# Binding a helix end and loop on a bacterial rhodanese domain protein

A proline sits at the center of this site, in a loop just past the end of a helix in the target, a bacterial rhodanese domain protein. A 91-residue minibinder meets it with its second and third helices. All structures and binding effects described here are computed predictions, not measurements.

Target sequence: MDHSPGFLKIVNEAQPRVKEITIEQARERLAKNPKAVLIDVREDSEWQKGHAAEAMHLGKGILERDIEKAIPDQNTELIMYCGGGFRSIMSADNAQKMGYKNVYSLAGGYKAMLQGQWPMKT

Starting binder: SKKKKERKKLIKKIVKASKKLMKEEDKLLKEKGIGLKELKKKIKKLMEKRFKIADMIIKLPPSKDLIFDVFRSFLRAMAKREEELEEKAKQ

In silico complex, binder last:
């Protein structure tokens, strides 16, 4: 999938500040920290077609508005995913700016989770 | 197949270990007269056992079923008991 130059520019600017993890590392973190929250930052239409079974939905377009109500404890470990791992980099960067200290972006996103046989719901 | 039998055996081991640990945690929550230093030591040992259970869960082959999610709910239940014990240790 080809992304526009302007989009890639802001992803690349955010990327050095964001911790990226693989689906294997995410599975390990979720097992070791049962309070960690898996967050799907995709659009409603993507969510409705299928999402990780344990995920909370906080779409990128409303994340900054709603995350403090949804997850008031900023020490909560957050693992964010989108479709391919680009949108979630920017979402993770913004959550860190808002004071969330333990934020990860899932490399390869939903596509990688499907390939790795992650449990899904519709 | 051999992989399915090994997975089933590991699942049974995880279930058994999880049930045993939750019973140990429940017993400690009800225990009276335990010294604060001894209570903190027991909490640490219970947490170490939970991490060993998490290690077994991580070794399960990935699958589309909800077994990982179920076992994660067991880990959450154990962690909640441990939080209650830690609160008891502060008083």
């Amino acid at each position: 999938m080809d992304h526009s130059p302007g989009f890639l520019k802001i992803v690349n600017e955010a990327q050095p500040r964001v911790k990226e993890i693989t689906i294997e590392q995410a599975r390990e973190r979720l097992a070791k920290n049962p309070k960690a929250v898996l967050i799907d930052v995709r659009e409603d239409s993507e969510w409705q077609k299928g999402h990780a079974a344990e995920a909370m939905h906080l779409g990128k377009g409303i994340l900054e508005r709603d995350i403090e109500k949804a997850i008031p404890d900023q020490n909560t470990e957050l693992i964010m995913y989108c479709g391919g791992g680009f949108r979630s980099i920017m979402s993770a960067d913004n959550a860190q700016k808002m004071g969330y200290k333990n934020v990860y972006s899932l490399a390869g996103g939903y596509k990688a989770m499907l390939q790795g046989q992650w449990p899904m719901k519709t | 197949s051999k992989k399915k039998k090994e997975r089933k055996k590991l699942i049974k081991k995880i279930v058994k270990a999880s049930k045993k640990l939750m019973k140990e945690e429940d017993k400690l929550l009800k225990e009276k007269g335990i010294g604060l230093k001894e209570l903190k030591k027991k909490i640490k040992k219970l947490m170490e056992k939970r991490f060993k259970i998490a290690d077994m869960i991580i070794k399960l082959p990935p699958s589309k079923d909800l077994i990982f999610d179920v076992f994660r709910s067991f880990l959450r239940a154990m962690a909640k008991r441990e939080e209650e014990l830690e609160e008891k240790a502060k008083q």

Target residues are always labeled as such, and all others belong to the binder. Each mutant is made from and compared with the reference, the best design so far.

## Helix 2 and the opening of helix 3

I58P/D69K replaces I58, which lies against target E28, A31 and K32, and D69, which touches target P119 and the like-charged target E54. The pair is expected to weaken binding greatly. No reliable bound arrangement emerges. Proline may distort helix 2, but its effect cannot be separated from the lysine's.

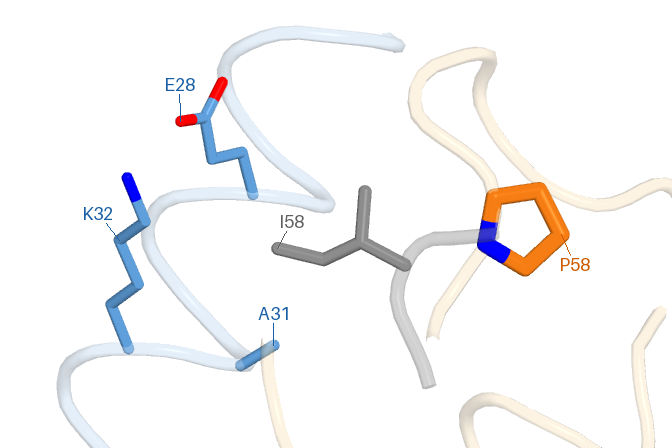
I58P overlaid on the reference pose, with the old side chain gray, the new one orange, and target E28, A31 and K32 blue. Here and below, any dashes link polar atoms that lie close in one sampled model; some don't hold up in repeat predictions, and the text doesn't count them.

I58H/D65L changes the same isoleucine along with loop residue D65, which grazes target P119. Bearing these replacements, the binder is predicted to bind far less strongly. Its placement is uncertain. A flat, polar histidine may fit around the small target A31 less well than isoleucine.

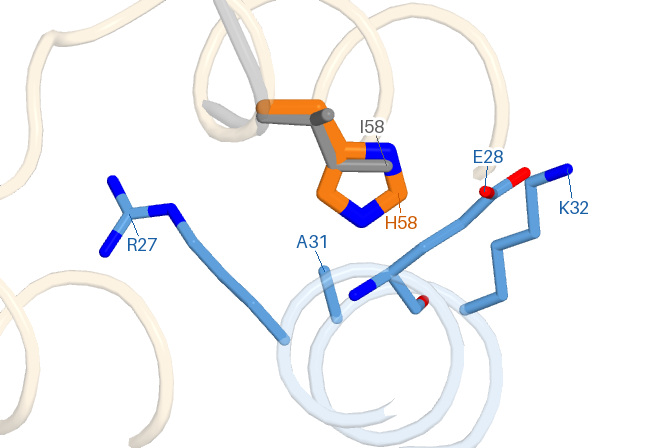
I58H overlaid on the reference pose, near target R27, E28, A31 and K32.

D69K/R76Q alters two neighbors of target E54: the acidic D69, and R76, which forms a salt bridge with it and rests on target P34. Should the binder carry both, its predicted affinity falls steeply. Lysine could in principle pair with the glutamate, but there is no dependable complex to show what either replacement does.

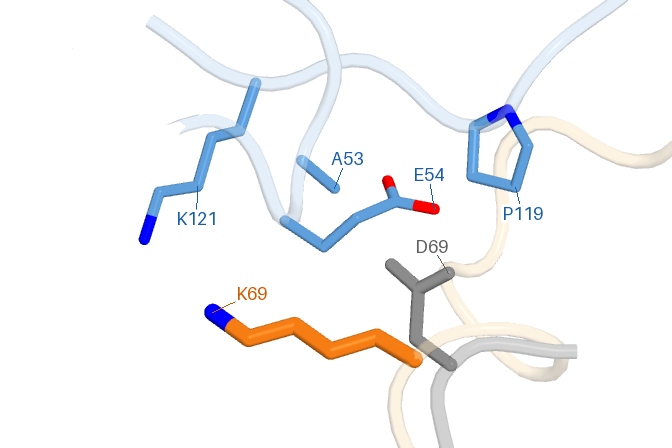
D69K with target A53, E54, P119 and K121.

R50Y/I58P replaces R50, in faint contact with target K32 and P34, and again removes the isoleucine over target A31. The modelled effect is strongly unfavorable. New contacts cannot be assigned. Proline lacks the backbone hydrogen a helix needs, so it is again a suspect.

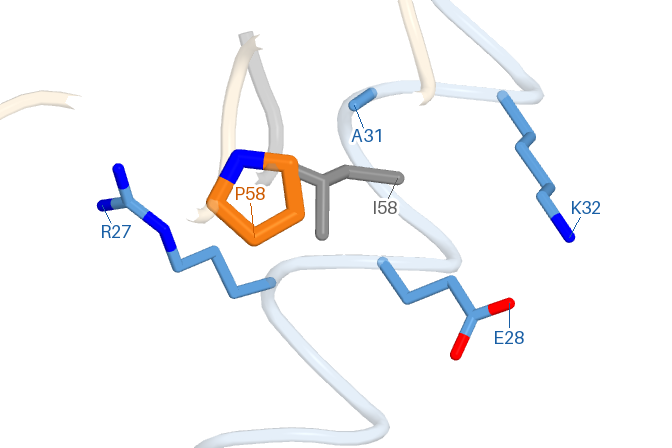
I58P on the reference pose, beside target R27, E28, A31 and K32.

## The hydrophobic face and helix 1

D65Q/F68Q changes D65, at the edge of target P119, and F68, whose ring covers target R27, L30 and A31. This mutant is expected to bind much more weakly. It has no well-defined position on the target. Loss of aromatic packing seems the likelier cause, given how little D65 touches.

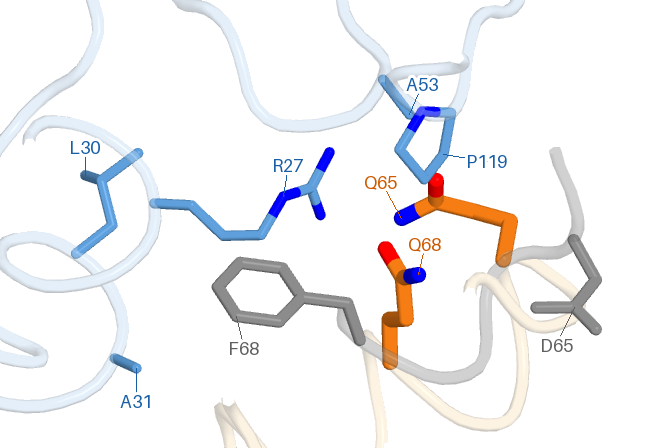
F68Q and D65Q with target R27, L30, A31, A53 and P119.

L75G/E83K replaces L75, seated on target A31 and P34, and E83, the salt-bridge partner of target K35. With these replacements, computed binding is far weaker. The complex is unresolved, and either change could be responsible: glycine removes packing and loosens helices, while lysine brings a positive charge toward another.

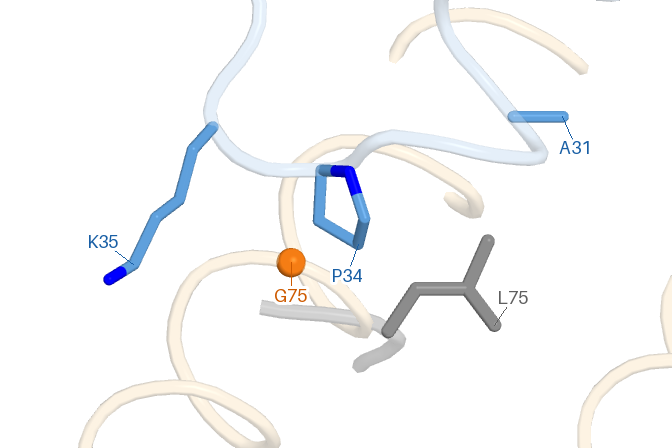
L75G overlaid on the reference pose, with target A31, P34 and K35.

I58Q/A79I changes the isoleucine lying on the target helix and A79, which just reaches target P34. Should the binder carry this pair, its modelled affinity drops sharply. No trustworthy contacts remain to inspect. Glutamine may be too polar for its place, or isoleucine may crowd the target proline.

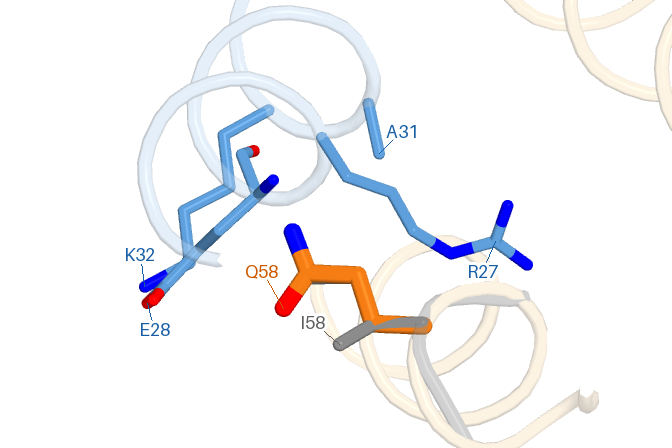
I58Q on the reference pose, near target R27, E28, A31 and K32.

L21A shortens a helix 1 leucine that has no persistent target contact. The prediction is strongly unfavorable. The binder no longer docks convincingly, which interface contacts do not explain. The leucine may support the binder's own fold.

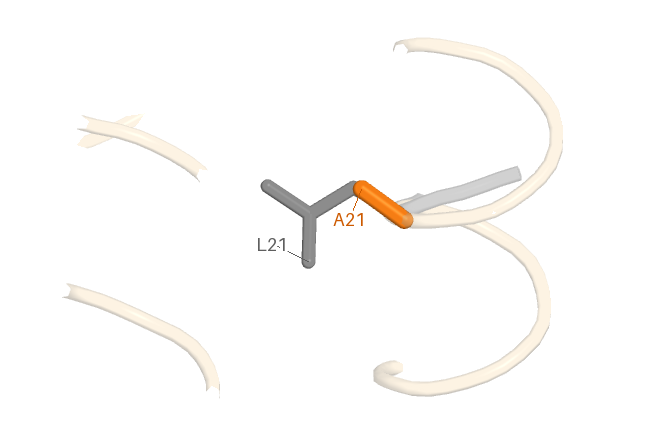
L21A overlaid on the reference pose, with no target residue near enough to draw.

## The connecting loop and its flanking helices

I58E/K64M replaces I58, next to target E28, and loop residue K64, which brushes target Q117 and P119. Together they are expected to weaken binding severely. The bound geometry is uncertain. Repulsion from target E28 is plausible, though lost hydrophobic packing would better cover all the I58 mutants, none of which changes that position alone.

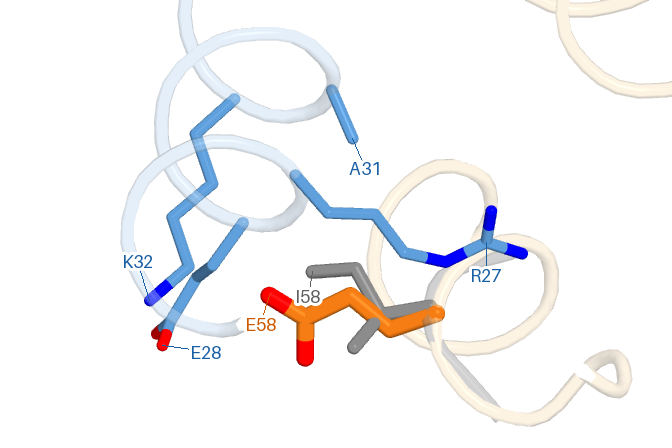
I58E on the reference pose, with target R27, E28, A31 and K32.

K64Y changes only that lysine at the margin of target Q117 and P119. Bearing tyrosine here, the binder is predicted to hold the target far less strongly. It finds no clear placement. The lysine's light contacts do not account for this, although a bulky ring might disturb the loop.

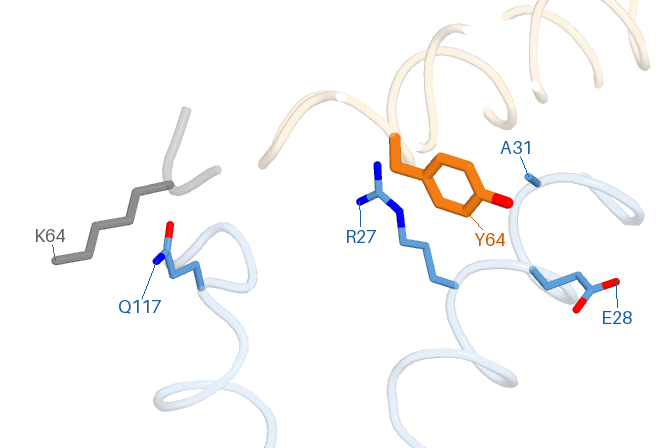
K64Y overlaid on the reference pose, near target R27, E28, A31 and Q117.

F51E/V70I, still made from the starting design, replaces F51, which skims target K32, and V70, which has no lasting target contact. Should the binder carry both, its predicted affinity rises, and this mutant becomes the reference. E51 forms a salt bridge with target K32, I70 stays off the target, and R72 gains packing against target E54. The new charge pair is the likeliest reason, though it is not tested alone.

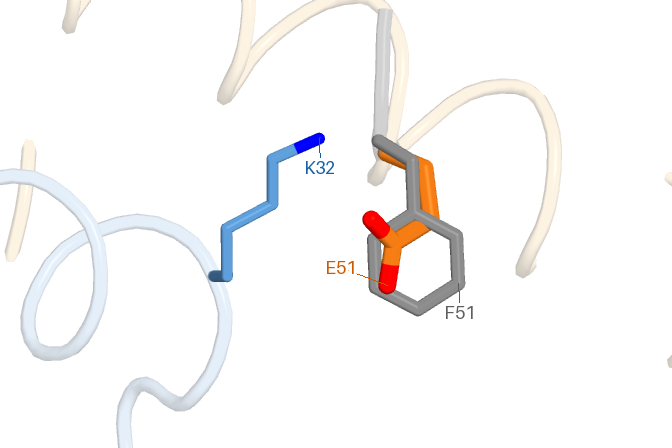
F51E beside target K32.

S63T adds a methyl group to a loop serine that lightly touches target Q117, W118 and P119. The computed effect is unfavorable, so serine stays. Threonine still grazes target Q117 and P119 but leaves target W118, and R72 loses its packing on target E54. The branched side chain may shift how the binder sits.

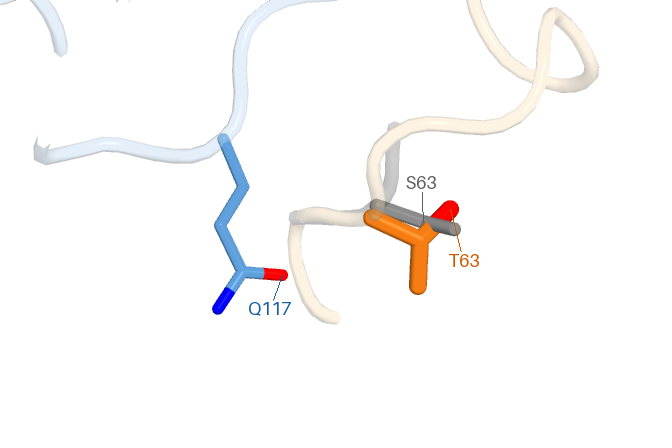
S63T beside target Q117.

F68R/L75I replaces the ring on target R27, L30 and A31 and the leucine on target A31 and P34. The combination is expected to weaken binding greatly. No credible complex results. Arginine may repel target R27 and, like glutamine earlier, gives up a hydrophobic ring, but the isoleucine could also contribute.

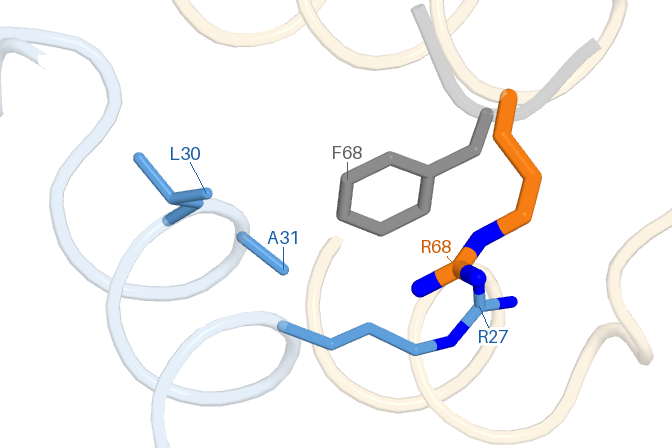
F68R overlaid on the reference pose, with target R27, L30 and A31.

P62V replaces a loop proline in slight contact with target R27, G116 and Q117. Bearing valine, the binder is modelled as binding much less strongly. Its position becomes unreliable. Proline's restricted backbone may help shape the loop, where the nearby L60 backbone hydrogen-bonds to target R27.

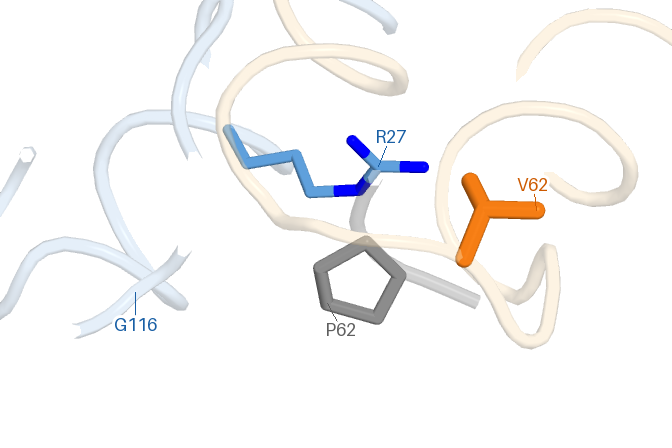
P62V on the reference pose, near target R27 and G116.

## Helix 3 against target E54 and P34

D69P replaces the aspartate that touches target P119 and sits close to the negative target E54. Should the binder carry it, its computed affinity rises, and the replacement joins F51E/V70I in the reference. P69 keeps the packing on both target residues without the like charge, and proline is often tolerated near the start of a helix. Relief of repulsion probably helps. D69K also removes the acid, however, so either its accompanying replacements mask a benefit or side-chain shape matters too.

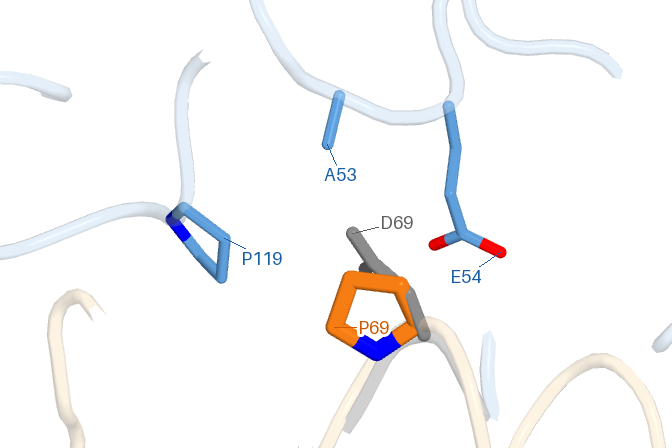
D69P with target A53, E54 and P119.

R76K/A77E replaces R76, which rests on target P34 and pairs with target E54, and A77, which makes no regular target contact. The prediction is favorable, and both are carried forward. K76 stays on target P34 but has no salt bridge, E77 remains off the target, and A79 now settles against target P34. A closer fit around the proline may outweigh the lost charge pair, though neither replacement can be credited alone.

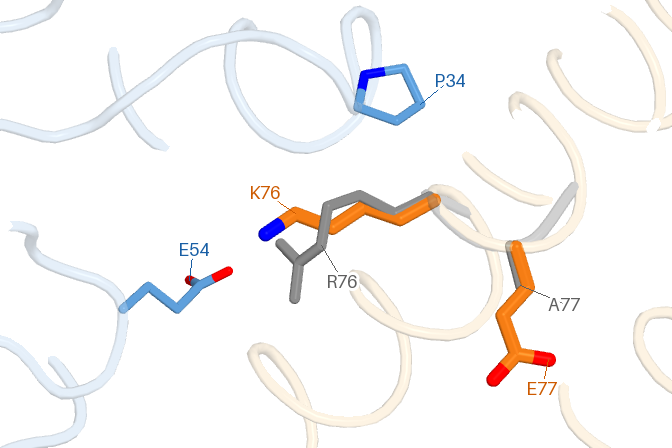
R76K and A77E with target P34 and E54.

R72Y replaces an arginine that hydrogen-bonds to the backbone of target L30, N33, P34 and A36, lies against target L30, P34 and E54, and forms a salt bridge with that glutamate. It is expected to weaken binding greatly, and the reference stands. Tyrosine contacts target L30, A31 and E54 but makes none of those polar bonds. K76 gains a hydrogen bond to the target P34 backbone, while I57 loses its bond to target R27, K64 its backbone bond to target Q117, and F68 its contact with target A31. Arginine probably anchors the binder by donating hydrogen bonds to carbonyls exposed at the target helix's end, a pattern tyrosine cannot reproduce.

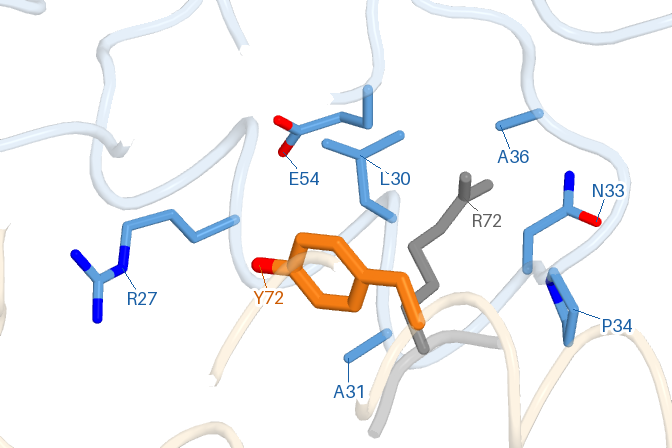
R72Y with target R27, L30, A31, N33, P34, A36 and E54.

## The whole interface

The best design is F51E/D69P/V70I/R76K/A77E. It is predicted to bind far better than the start, with a confidently modelled interface.

Final binder: SKKKKERKKLIKKIVKASKKLMKEEDKLLKEKGIGLKELKKKIKKLMEKREKIADMIIKLPPSKDLIFPIFRSFLKEMAKREEELEEKAKQ

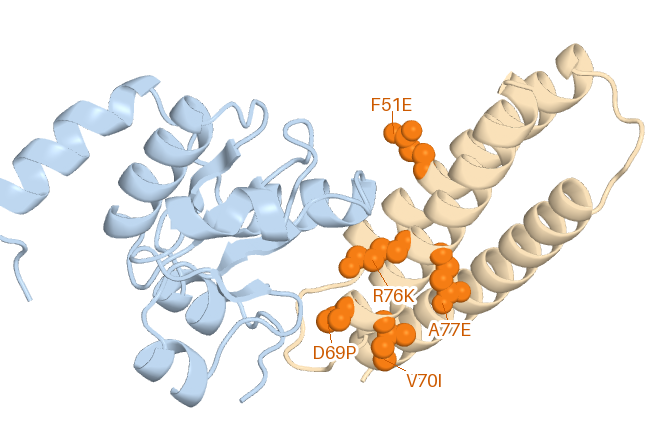
The final complex, with the target pale blue, the binder pale orange, and side chains that differ from the start as orange spheres.

The predictions favor an arginine at position 72 to engage the target loop's backbone and target E54. Around it they favor nonpolar packing: A54, I58, F68 and L75 over target A31, with L75, A79 and the long side chains of R50 and K76 around target P34. The evidence for I58, F68 and L75 comes from their contacts and from paired replacements.

At the rim, the predictions favor acids facing the target's lysines, with E51 and D55 at target K32 and E83 at target K35. Near target E54, a compact, uncharged proline at 69 is preferred to aspartate, and a salt bridge from position 76 appears dispensable. The backbone also carries the interface, through hydrogen bonds from I57, I58 and L60 to target R27 and from K64 to target Q117.

The predictions argue against tyrosine in place of R72, polar or helix-breaking replacements at 58, 68 and 75, and the tested changes to P62, S63 and K64. Little or no target contact does not make a position safe to change, as those loop residues and L21 suggest.